Target, an RCK N-terminal domain-containing protein from Bacillales: MTDQNEYVLVCAPTKAGEHFIKLLKFRGIKMAGLTNNLPEKALLEEMGIEQVVLVDTRHQNTWFRPPFPVGRVYLFESSFTLCCRYIQMCRTWTTQPIFVITSSINPRLVYKRLGASYVIYSHSGDADFLVDRSPH

Starting minibinder: SKLRDELIEEMAEMYRLMRRVGFSEKEIKELFKNTVKTGNFNDNDKEPQYDPEEAAENFDEIFEEIVKRAQ

Computed backbone of the complex, before any changes:
């Protein structure tokens, strides 16, 4: 059950994540980007993403809610510590599912306890099937 | 070294987080031991902030400092 005013939030520092964003855009899905650095923010804006949330995950007193309702979240893992911080932060913004796409098995239980709804192992990093499972 | 101190600070923050969500020190030590080998303890996915082989070889000493720092 998806609130039609909600934005799908995607953190995509990987090539697979960039492909996922392009697929969401092709499907007309309302989405926003999530990043912790200005170069990635600029890249997302060049890809045509109007809403890009720039965050400082290291300082919890800066985790202000985005100026839009946050729906389900897709986190393409780049590092363990950053992924943990993103999960923790995003869980304060939404009750909708948080998906973590990872190529590593080891931290799965940690991500789940921090509030990830699904931890998806993807050897290639590809997560296209998630767009079909979470339409609209 | 300065780089080593930065690693311990990052890992101490993560240790505190994992304790808050219910992991024991023993469980955290096991996870950190496996994770440090991959270079996955930094926010920069292009270049690690530490030497993974050195951290793995000295892990017990590093973990003692992590717990002390996390106090």

All structures and binding changes here come from computed predictions, not measurements.

## Variant 1

Problem: Give a verdict on the binder substitution Met14His: tighter, looser, or the same predicted binding?

Solution: Far looser, so the starting design remains the parent. Met14, in the first helix, rests against target Phe80, Thr81 and Cys84. With histidine, the binder cannot be placed reliably, probably because a polar ring suits this largely nonpolar patch poorly.

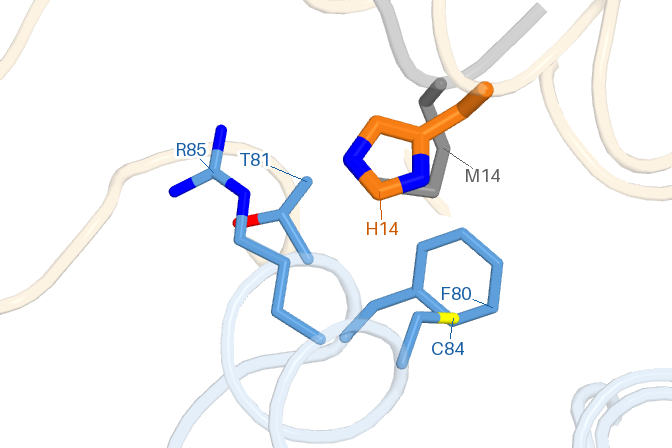
Met14His beside target Phe80, Thr81, Cys84 and Arg85, with the old side chain gray, the new one orange and target residues blue. Only one of the repeated predictions is pictured each time, with dashes for its possible hydrogen bonds; the text goes by what most predictions agree on, which may be fewer bonds.

## Variant 2

Problem: Evaluate Leu31Lys+Phe41Arg: better binder, worse binder, or equivalent?

Solution: A far worse binder, by prediction. Leu31 in the second helix contacts target Phe80, Asn106 and Val110, while loop residue Phe41 meets target Phe80 and Thr81. The variant yields no trustworthy complex. Burying charges here is probably costly, though neither substitution can be blamed alone.

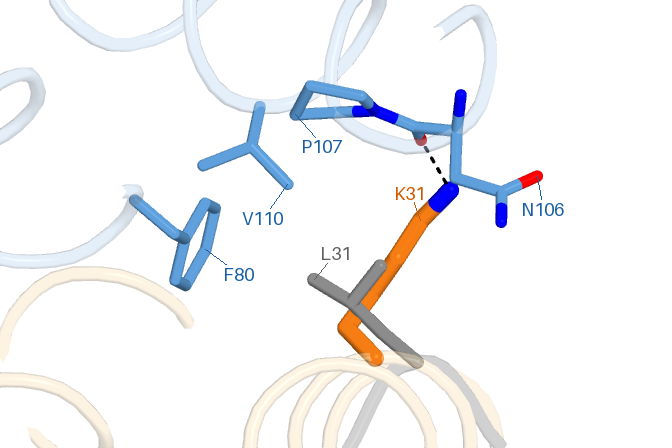
Leu31Lys with target Phe80, Asn106, Pro107 and Val110.

## Variant 3

Problem: Does Ile66Ala improve binding, or is it a liability?

Solution: It greatly improves predicted binding and gives the new parent. Neither residue at this third-helix position steadily touches the target. Elsewhere, binder Asp43 gains a hydrogen bond to target Thr57 and settles against Arg85, while binder Met14 and Phe41 lose touch with target Cys84 and Phe80, respectively. The helices may shift, but the contacts do not clearly explain the gain.

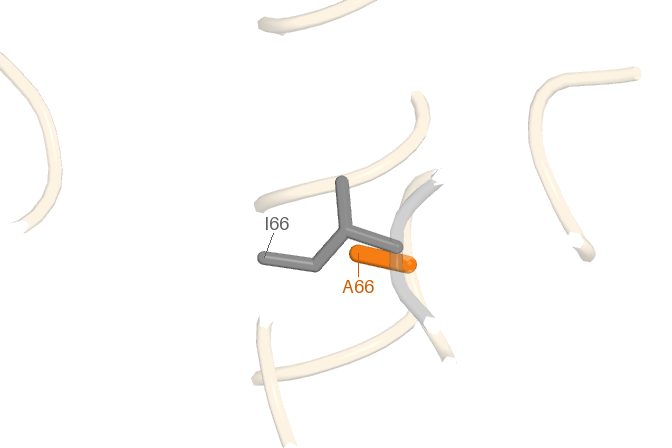
Ile66Ala, with no target residue near enough to draw.

## Variant 4

Problem: In deciding what to keep, should we expect Lys46Ile to bind worse than the parent?

Solution: No, about the same, and the parent stays. Lys46, in a loop, has no lasting target contact, whereas isoleucine reaches target Asn37 and Pro39. Touching more of the target does not necessarily help.

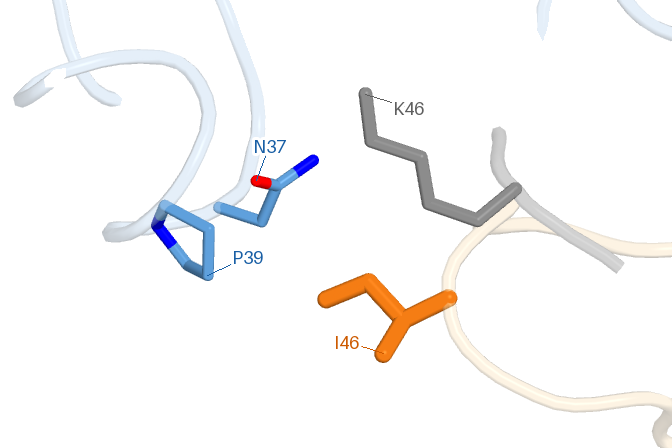
Lys46Ile near target Asn37 and Pro39, with the old binder laid onto the new pose.

## Variant 5

Problem: What is the verdict on Leu17Ile: tighter, looser, or the same?

Solution: Much looser in the prediction. Leu17, in the first helix, spans target Gln88 and Leu114, but isoleucine keeps only Gln88. It is equally hydrophobic yet branches nearer the backbone, which suggests that shape matters here.

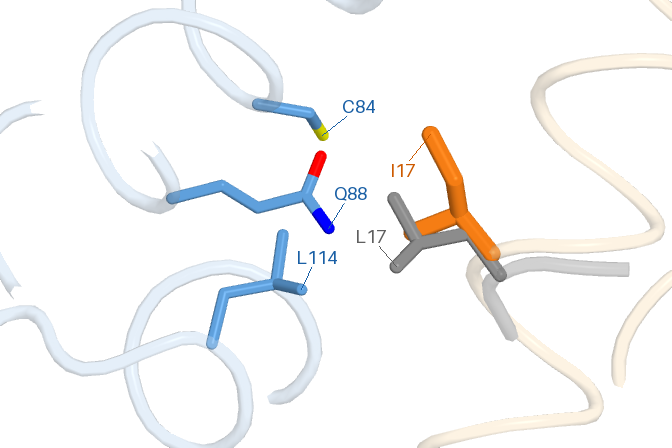
Leu17Ile with target Cys84, Gln88 and Leu114.

## Variant 6

Problem: Is Phe23Tyr a better binder, a worse one, or equivalent?

Solution: It is predicted to be far worse. Loop residue Phe23 lies against target Leu109, Val110 and Arg113. Tyrosine stays on Val110 and hydrogen-bonds to its backbone, but loses the other two. Accommodating the hydroxyl seems to pull the ring from its seat.

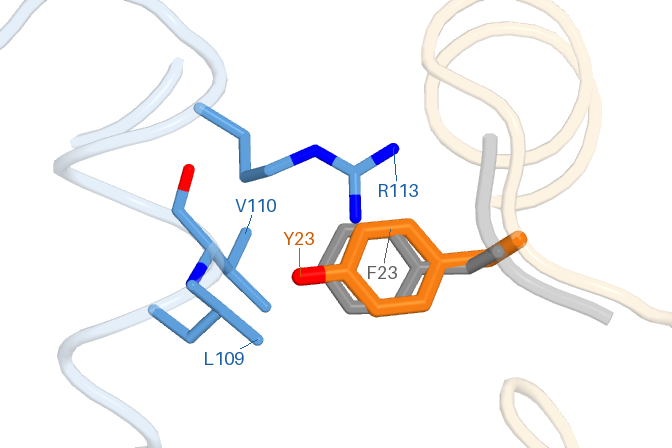
Phe23Tyr with target Leu109, Val110 and Arg113.

## Variant 7

Problem: Is Asn40Val an improvement or a liability?

Solution: A large predicted liability. Loop residue Asn40 contacts target Ser79 and forms a backbone-to-backbone hydrogen bond with target Phe80. Valine loses that bond and only grazes this stretch. Its branched side chain may disfavor the backbone shape that the pairing needs.

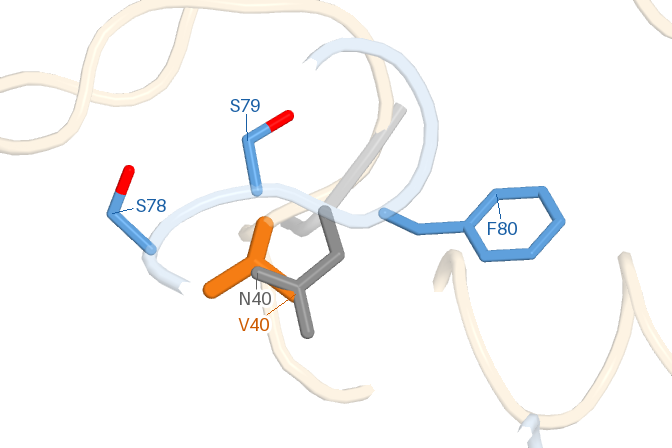
Asn40Val with target Ser78, Ser79 and Phe80.

## Variant 8

Problem: Should Val21Met be expected to bind worse than the parent?

Solution: No, about equally, so valine stays. Val21, in the first helix, touches target Arg113. The longer methionine also reaches target Leu114, and a backbone hydrogen bond to Arg113 appears, yet these additions bring no clear benefit.

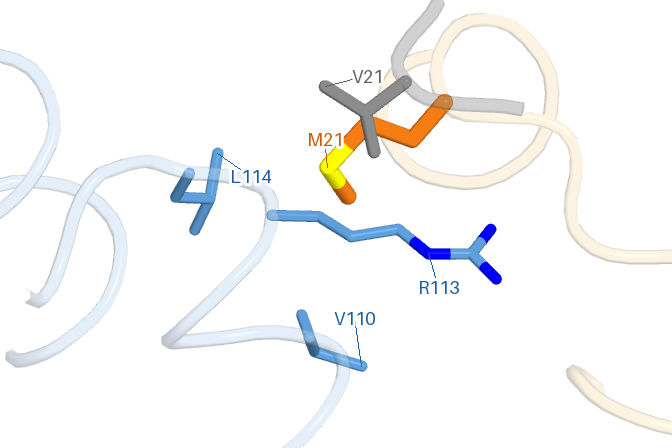
Val21Met with target Val110, Arg113 and Leu114.

## Variant 9

Problem: Give a verdict on Asp43Leu: tighter, looser, or unchanged?

Solution: Far looser, as modelled. Loop residue Asp43 forms a salt bridge with target Arg85 and a hydrogen bond with Thr57. Leucine still lies against target Arg58 and Arg85 but makes neither bond. The bridges from binder Glu10 to Arg58 and binder Glu13 to Arg85 also disappear. This positive patch appears to need negative charge more than bulk.

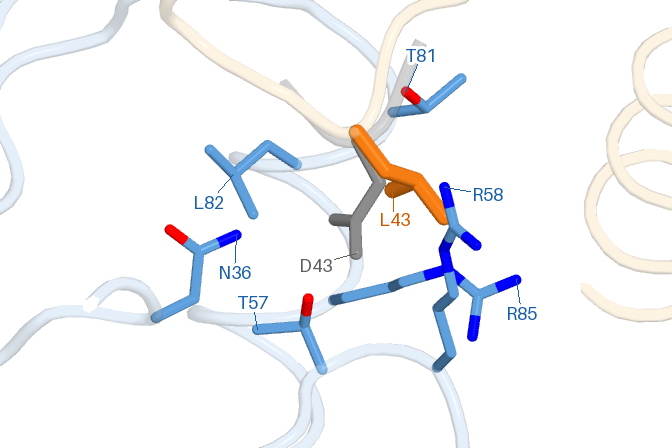
Asp43Leu with target Asn36, Thr57, Arg58, Thr81 and Arg85.

## Variant 10

Problem: Evaluate Asn40Gly: better, worse, or equivalent?

Solution: A better predicted binder, which becomes the parent. Glycine keeps the backbone bond to target Phe80 and adds hydrogen bonding to target Thr81, including its backbone. Without a side chain, the loop can probably adopt a shape that asparagine tolerates and valine resists.

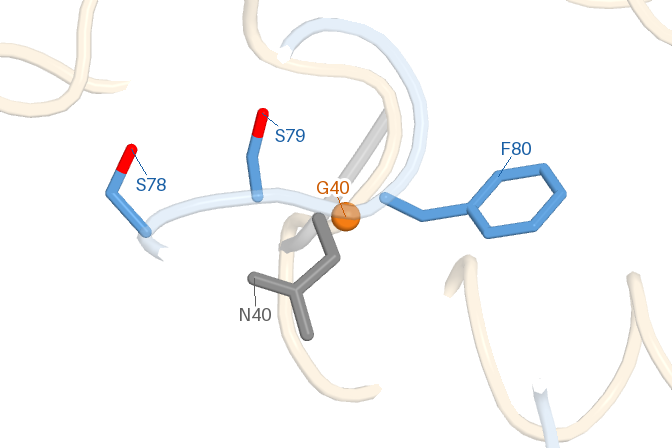
Asn40Gly with target Ser78, Ser79 and Phe80.

## Variant 11

Problem: Does Met18Leu help binding, or is it a liability?

Solution: It is a predicted liability. Both side chains meet target Val110 from the first helix, so the contacts leave the loss unexplained. Flexible, unbranched methionine may simply fit more comfortably.

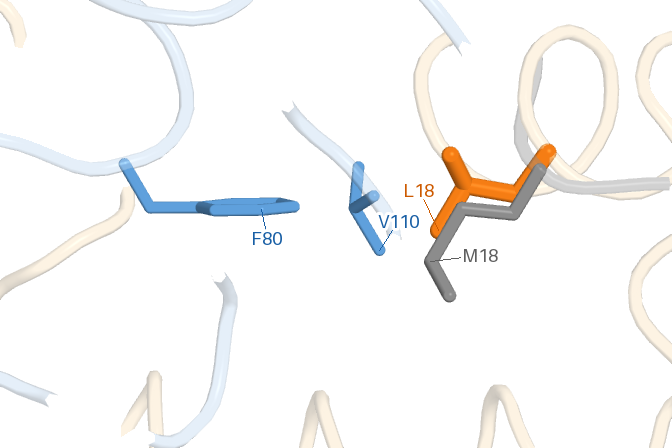
Met18Leu with target Phe80 and Val110.

## Variant 12

Problem: When choosing designs, should we expect Thr35Ser to bind worse than the parent?

Solution: Yes, worse. Both residues touch target Phe80 from the second helix, although binder Leu31 loses target Asn106 in the variant. Serine lacks threonine's methyl group and may cover the aromatic ring less fully.

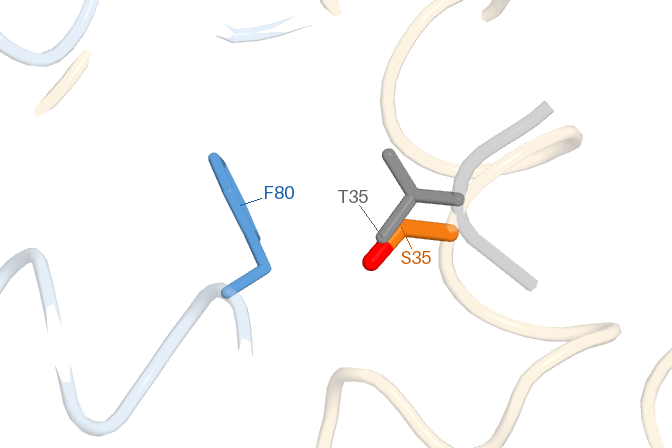
Thr35Ser with target Phe80.

## Variant 13

Problem: Is binding tighter, looser, or the same with Gly40Asp+Phe41Asn?

Solution: Far looser, by prediction. In the parent, Gly40 pairs with the backbone of target Phe80 and Thr81, and binder Phe41 leans on Phe80. The variant has no dependable binding arrangement. Reduced loop flexibility, the added charge or the missing ring could each contribute.

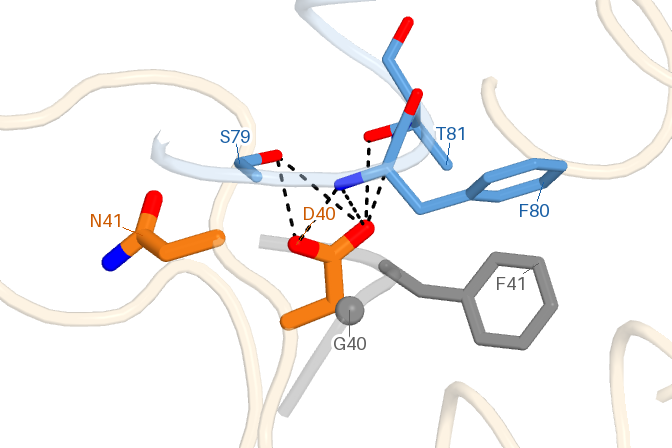
Gly40Asp+Phe41Asn with target Ser79, Phe80 and Thr81.

## Variant 14

Problem: Evaluate Leu17Asn+Phe32His: better binder, worse binder, or equivalent?

Solution: A much worse binder in the model. Leu17 contacts target Gln88 and Leu114, and Phe32, in the second helix, contacts target Phe80. With both made polar, the binder's placement becomes uncertain. Lost hydrophobic contact is the likely cause, but the two effects cannot be separated.

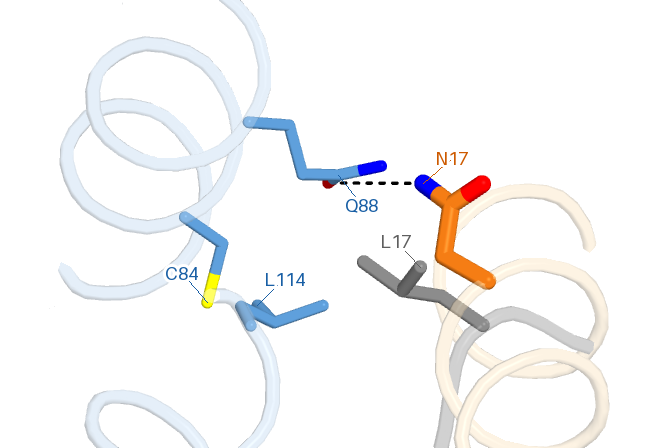
Leu17Asn with target Cys84, Gln88 and Leu114.

## Variant 15

Problem: Does Glu10Met+Glu13Ile improve binding, or is it a liability?

Solution: It is a severe predicted liability. Both first-helix glutamates form salt bridges with target Arg85, and Glu10 also pairs with target Arg58. Methionine instead rests on target Thr81, while isoleucine only brushes Arg85. As with Asp43Leu, nonpolar groups seem poor replacements for the arginines' acidic partners.

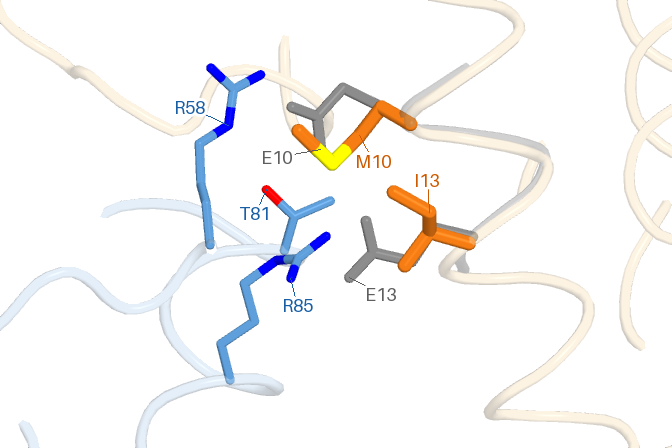
Glu10Met+Glu13Ile with target Arg58, Thr81 and Arg85.

## Variant 16

Problem: Should Glu6Arg+Val21Leu bind worse than the parent?

Solution: No, it is predicted to bind better, and both substitutions carry forward. Position 6, in the first helix, has no steady target contact before or after. Leu21 keeps valine's interactions with target Arg113 and adds Leu114. That may help, but methionine made the same contacts without benefit, so neither substitution can claim the gain alone.

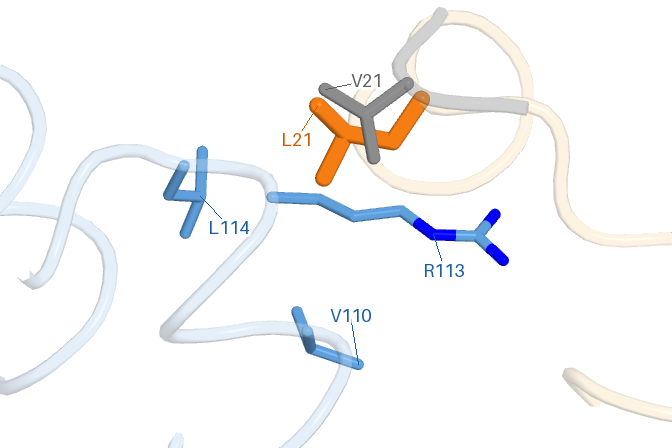
Val21Leu with target Val110, Arg113 and Leu114.

## Variant 17

Problem: Give a verdict on Arg6Lys: tighter, looser, or the same?

Solution: About the same predicted binding, so arginine stays. Neither side chain engages the target consistently. Since both are positive, the comparison leaves open whether charge matters here.

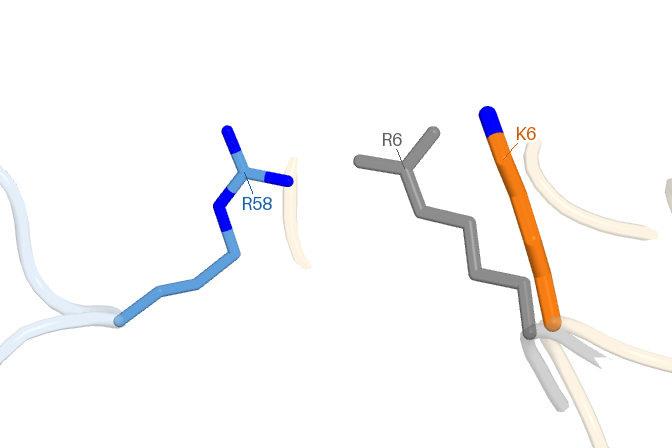
Arg6Lys with target Arg58.

## What the predictions favor

The best design carries Glu6Arg+Val21Leu+Asn40Gly+Ile66Ala. Its interface is confidently modelled, and it is predicted to bind far better than the start.

Final sequence: SKLRDRLIEEMAEMYRLMRRLGFSEKEIKELFKNTVKTGGFNDNDKEPQYDPEEAAENFDEIFEEAVKRAQ

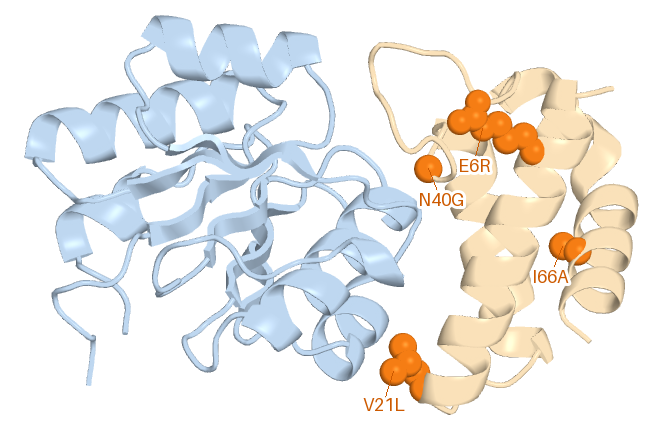
The final complex, with the target pale blue, the binder pale orange and side chains that differ from the start as orange spheres.

The predictions favor nonpolar cover for target Phe80, supplied by binder Met14, Leu31, Phe32 and Thr35. Along the target helix bearing Leu109, Val110, Arg113 and Leu114, they favor binder Leu17, Met18 and Phe23, with Leu21 favored in combination with Arg6. Shape counts, since even conservative substitutions at 17, 18, 23 and 35 lower predicted binding.

Target Arg58 and Arg85 are best matched by acidic side chains at binder positions 10, 13 and 43. Glycine at 40 suits backbone pairing with target Phe80 and Thr81, and alanine is preferred at 66, away from the interface, for unclear reasons.

The changes to avoid are polar or charged groups in the hydrophobic patches, nonpolar replacements for the acids, and a restrictive residue such as valine at binder position 40.